The target is a type II toxin-antitoxin system mRNA interferase toxin of the RelE/StbE family, from Bacteroidota.

Target sequence: MHMYSIEFTRNALKSLKKIDLVYQRLIIEKIEALQINPHESGNVKALKGVSGYYRLRVADYRVIYELNNNMLVILIIDINHRKDVYR

Starting nanobody sequence: EVQLVESGGGVVQPGGSLRLSCAASGFTDDDYNMYWYRQAAGIERELIASISSDGDTYYVDSVKGRFTISRDNSENTMYLQMNSLRAEDTGLYYCAALEFNDRRLRVSSYWGQGTLVTVSS

All structures and binding outcomes here are predicted, not measured.

## Step 1: D56N/L98I/D102E

The D56N/L98I/D102E variant is predicted to bind much like the starting nanobody, our first baseline. Glu102 keeps the salt bridge to target Lys17 and, being longer, also reaches Leu13. Ile98 still lies against target Arg25 and Ile28 but gives up Gln24, which binder Phe100 picks up, while binder Tyr35 loses its hydrogen bond. The trades appear to cancel, and none is kept.

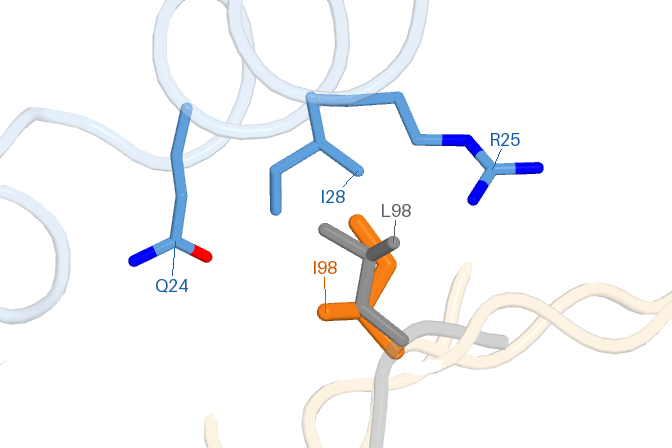
L98I beside target Gln24, Arg25 and Ile28, with the old side chain gray, the new one orange and target residues blue. These views use one predicted model apiece and draw its polar contacts as dashes; only those that persist from model to model count as bonds in the text.

## Step 2: D31E/A97D/S109H

Put simply, D31E/A97D/S109H loosens predicted binding. Yet Glu31 still pairs with target Lys17, Asp97 gains a backbone hydrogen bond to target Arg25, and His109 adds target Ile28 and Glu32 to the serine's single partner, Arg25. These contacts do not explain the loss.

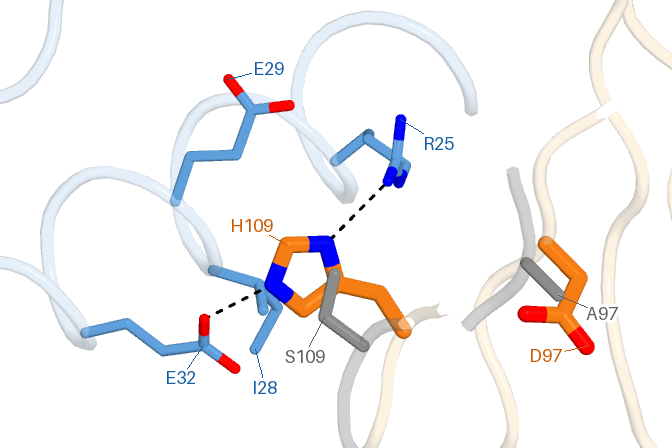
S109H and A97D near target Arg25, Ile28, Glu29 and Glu32.

## Step 3: I51M/S52Y

For I51M/S52Y, the predicted outcome is a large loss, with no reliable docking. In the baseline, little Ser52 sits directly against target Leu21, which Ile51 only grazes. A tyrosine may not fit there, though the methionine could also contribute.

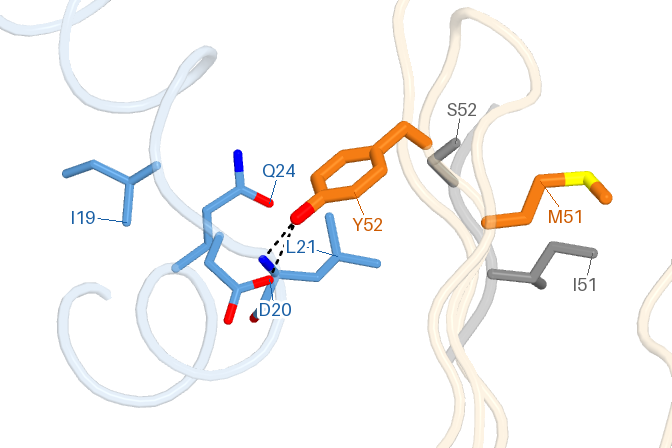
S52Y and I51M near target Ile19, Asp20, Leu21 and Gln24.

## Step 4: S50L/D102L/S109A

S50L/D102L/S109A is expected to bind far more loosely, and its placement is uncertain. Leu102 cannot form the aspartate's salt bridge to target Lys17, Ala109 lacks a hydroxyl to offer target Arg25, and Leu50 may crowd target Leu21. Any of these could matter.

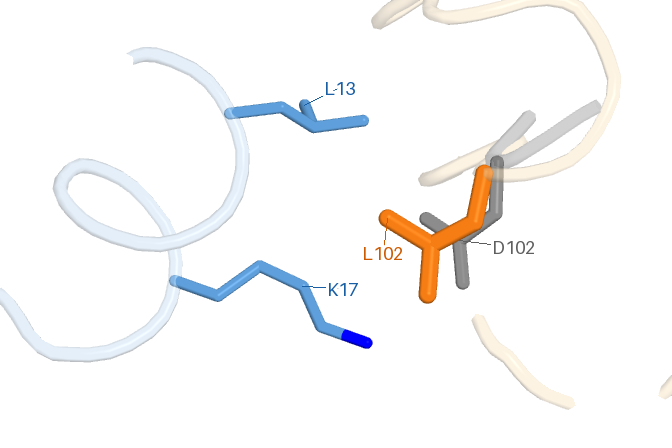
D102L beside target Leu13 and Lys17.

## Step 5: N33L/I51Y/D102Y

Computed binding for N33L/I51Y/D102Y is much weaker, without a convincing complex. The changes remove the Asn33 amide that bonds to target Gln24 and, again, the charge facing target Lys17. Greasier side chains seem poor substitutes for these polar partners, although Tyr51 confounds the reading.

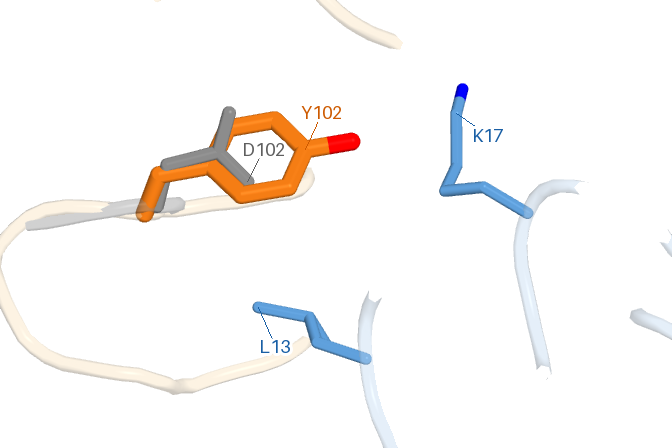
D102Y beside target Leu13 and Lys17.

## Step 6: Y35R/L98R/L105G

With Y35R/L98R/L105G, predicted binding drops sharply and no dependable arrangement emerges. Tyr35 and Leu98 both rest on target Arg25, so arginines there would probably repel it. Gly105 also removes the side chain touching target Arg10 and may slacken the backbone that pairs with target Phe8.

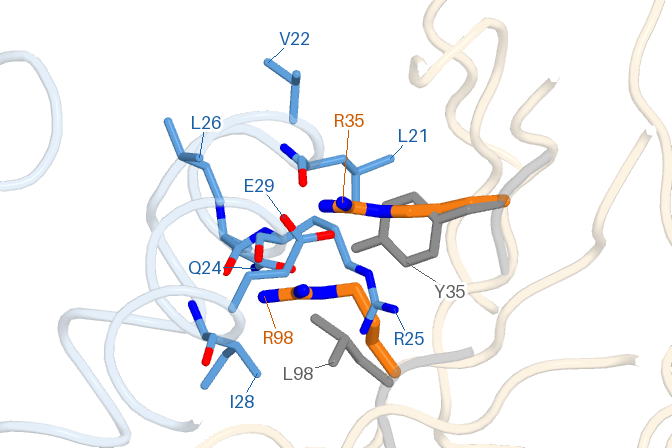
Y35R and L98R, overlaid on the earlier pose, near target Leu21, Gln24, Arg25 and Ile28.

## Step 7: L98I/S109T

The L98I/S109T variant is a stronger predicted binder and becomes the baseline. Thr109 hydrogen-bonds to target Glu32 where serine bonded to Arg25. Ile98 again releases target Gln24, while Phe100 gains both that residue and target Ile28. Binder Tyr35 and Leu47 lose hold of target Leu21 and Val22, respectively. Since step 1 included L98I without benefit, threonine is the likelier contributor, but it is not tested alone.

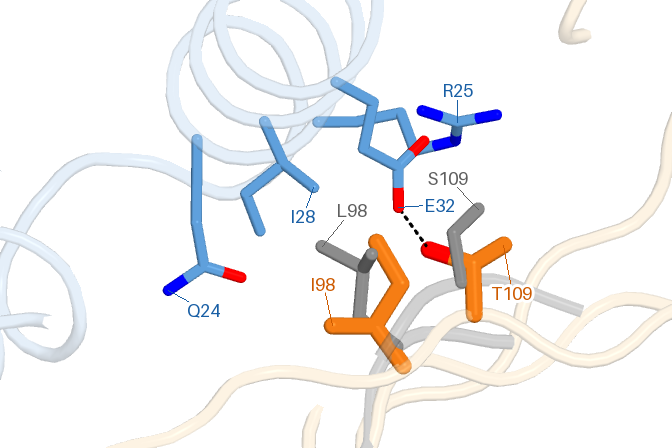
L98I and S109T beside target Gln24, Arg25, Ile28 and Glu32.

## Step 8: D29V/T57I/I98L

D29V/T57I/I98L makes the modelled binder stick more tightly, and all three changes carry forward. The restored Leu98 now touches only target Ile28, while Thr109 engages target Arg25 as well as Glu32. Phe100 trades target Ile28 for Leu13, and Asp31 loses its salt bridge to target Lys17. Neither Val29 nor Ile57 makes lasting contact, so any contribution from them is presumably indirect.

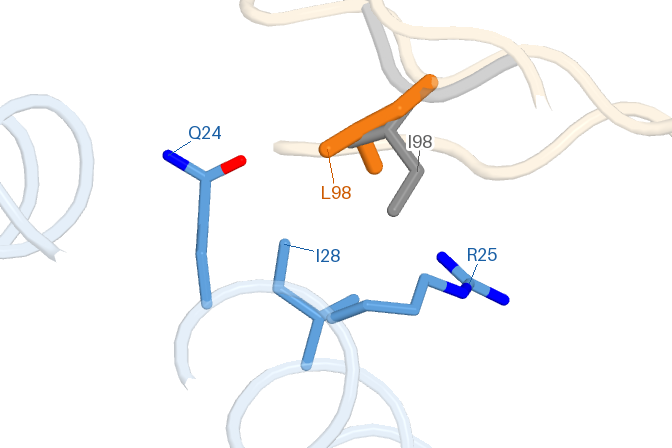
I98L beside target Gln24, Arg25 and Ile28.

## Step 9: S53D/N101D/S108N

Against the baseline, S53D/N101D/S108N is a predicted wash and is not kept. Binder positions 53 and 108 have no persistent partner before or after, and position 101 only brushes target Leu13, which fits the lack of effect.

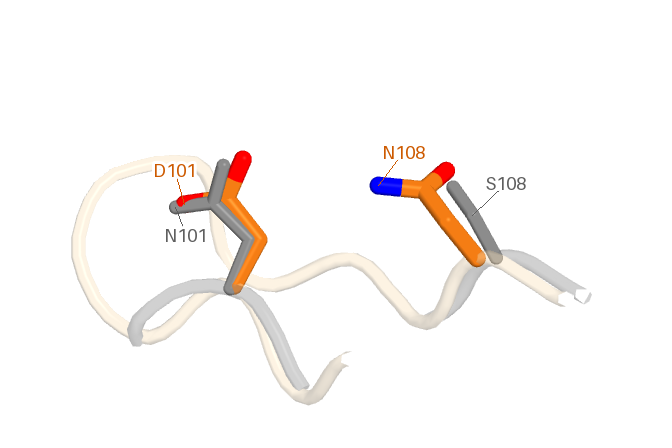
N101D and S108N, with no target residue close enough to draw.

## Step 10: V29D/T109R

V29D/T109R is expected to bind far more loosely. Arg109 makes a salt bridge with target Glu32 but abandons Arg25, which also loses its hydrogen bond from binder Tyr37. A long cation may disturb that target arginine. Asp29 stays off the interface, and Asp31 regains target Lys17, so the loss comes despite two added salt bridges.

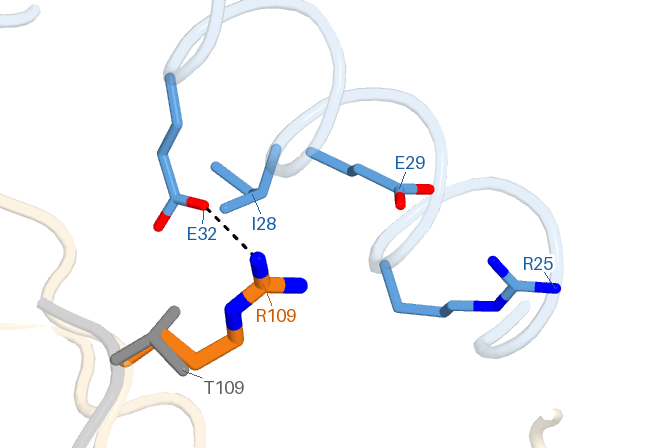
T109R among target Arg25, Ile28, Glu29 and Glu32.

## Step 11: Y35F/D56M

Computed binding for Y35F/D56M is weaker. Phe35 keeps the ring against target Arg25 and adds Leu21, which Met56, like the aspartate, merely skims. The missing hydroxyl or charge may matter, but the contacts give no clear reason.

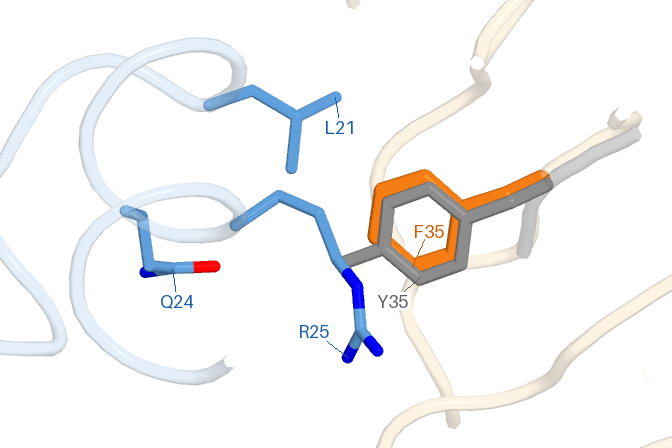
Y35F beside target Leu21, Gln24 and Arg25.

## Step 12: Y32R/N101D/S108N

With Y32R/N101D/S108N, predicted binding goes up, giving a new baseline. None of the three holds the target steadily, and Phe100 even loses target Gln24, so contacts do not account for the gain. Step 9 shares two of these changes, suggesting that either Arg32 helps indirectly or Asp53 masked a benefit there.

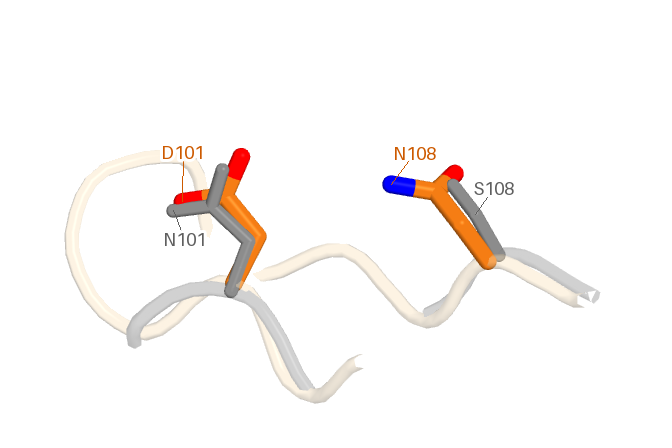
N101D and S108N, with no target residue within drawing range.

## Step 13: N33Q/L105D/T109A

The N33Q/L105D/T109A variant is a much weaker predicted binder and cannot be placed reliably. Ala109 removes the hydroxyl serving target Arg25 and Glu32, and Gln33 may overshoot target Gln24. Asp105 might look like a partner for target Arg10, but it sacrifices the nonpolar surface that leucine lays against that residue.

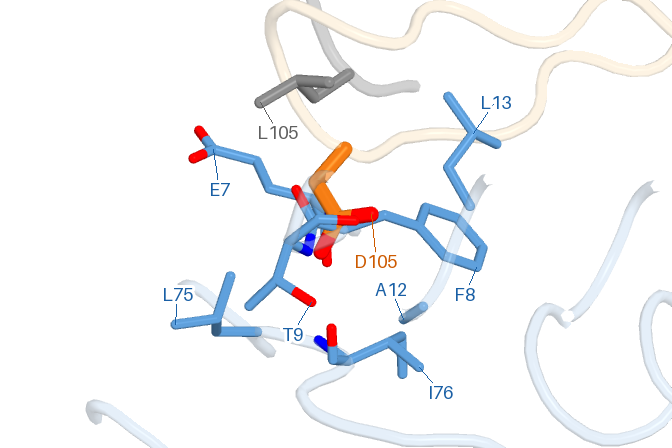
L105D, overlaid on the earlier pose, near target Glu7, Phe8, Thr9 and Leu13.

## Step 14: R106L/V107P

R106L/V107P greatly loosens the modelled grip, and the binder shifts position. Gone are Arg106's salt bridge to target Glu7 and Val107's packing against target Phe8 and Ile28. Leu105's backbone bond to target Phe8 and Asp102's pairing with target Lys17 go too. Proline, rigid and lacking an amide hydrogen, may disrupt this strand-like stretch, though the lost charge could matter as much.

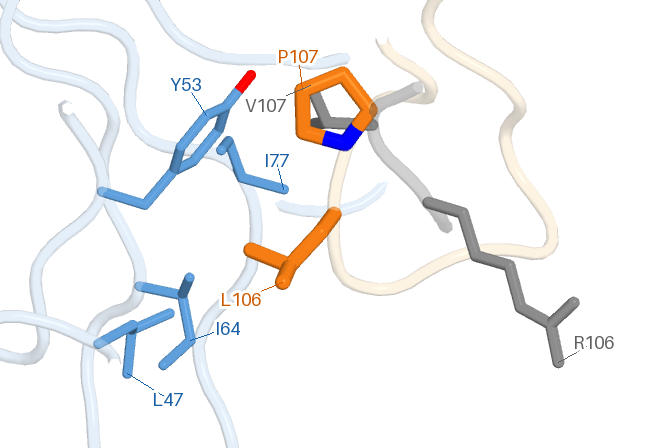
R106L and V107P, with the old binder overlaid on the new pose, near target Leu47, Tyr53, Ile64 and Ile77.

## Step 15: Y35D/Y58F/V107I

For Y35D/Y58F/V107I, the predicted outcome is a loss. Phe58 retains target Val22, and Ile107 retains target Phe8 and Ile28. Asp35 replaces ring packing with a salt bridge to target Arg25, but Thr109 loses that arginine and Tyr37 no longer rests on target Glu29. The charge pair may be a poor exchange for this network.

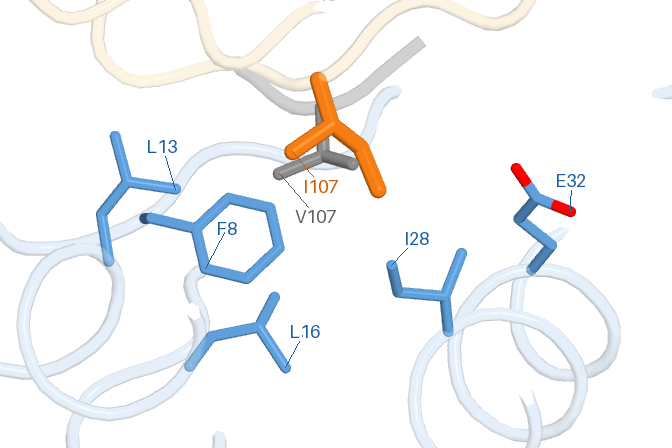
V107I among target Phe8, Leu13, Leu16, Ile28 and Glu32.

## Step 16: F100W/V107Y/T109Y

F100W/V107Y/T109Y is expected to bind far more loosely, with no trustworthy pose. Phe100 normally lies on target Leu13, Leu16 and Lys17, Val107 on target Phe8 and Ile28, and Thr109 on target Arg25. Enlarging all three probably overfills the interface.

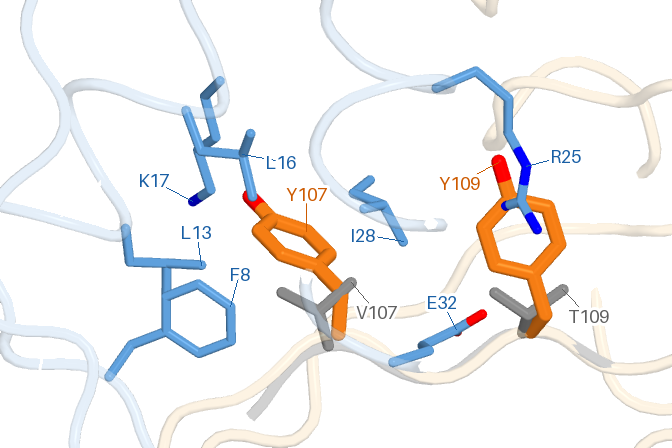
V107Y and T109Y, overlaid on the earlier pose, near target Phe8, Leu13, Arg25, Ile28 and Glu32.

## Step 17: R106N/T109Q

Computed binding for R106N/T109Q is much weaker, and the docking is unresolved. Neutral Asn106 cannot replace the salt bridge to target Glu7, while Gln109 may be too long to link target Arg25 and Glu32 as threonine does. The two effects cannot be separated.

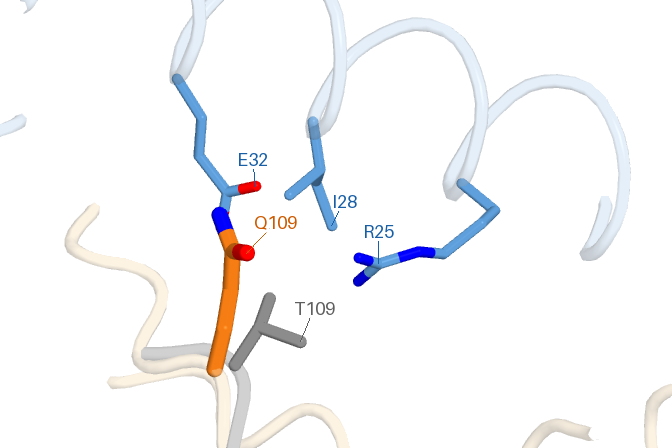
T109Q, overlaid on the earlier pose, beside target Arg25, Ile28 and Glu32.

## The resulting design

The best design comes from step 12 and is predicted to bind far better than the start, with a confidently modelled interface. It carries D29V/Y32R/T57I/N101D/S108N/S109T, of which only Thr109 steadily contacts the target.

Final sequence: EVQLVESGGGVVQPGGSLRLSCAASGFTVDDRNMYWYRQAAGIERELIASISSDGDIYYVDSVKGRFTISRDNSENTMYLQMNSLRAEDTGLYYCAALEFDDRRLRVNTYWGQGTLVTVSS

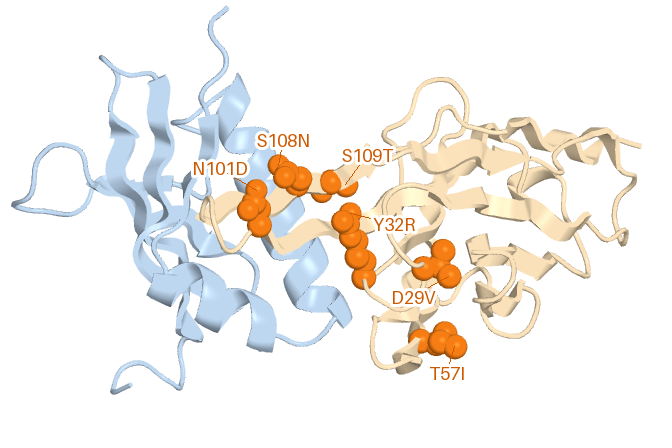
The final complex, with the target pale blue, the binder pale orange and side chains that differ from the start as orange spheres.

## What this target wants

The predictions favor a compact hydroxyl side chain at binder position 109, with threonine linking target Arg25 and Glu32. Around it, they favor Tyr35 and Tyr37 against target Arg25, and an aliphatic residue at 98 on target Ile28. Small Ser50 and Ser52 accommodate target Leu21, Asn33 bonds to target Gln24, and an aromatic ring at 58 covers target Val22.

Along CDR3, the preferred nonpolar residues are Phe100, Val107 and Leu105, whose backbone pairs with target Phe8. They are accompanied by an acid at 102 for target Lys17 and an arginine at 106 for target Glu7.

Because every variant combines changes, the cautions are inferences. The predictions disfavor bulk at binder positions 50, 52, 107 and 109, positive charge beside target Arg25, proline at 107, and stripping the charge from 102 or 106. They favor preserving a close fit over simply adding contacts or salt bridges.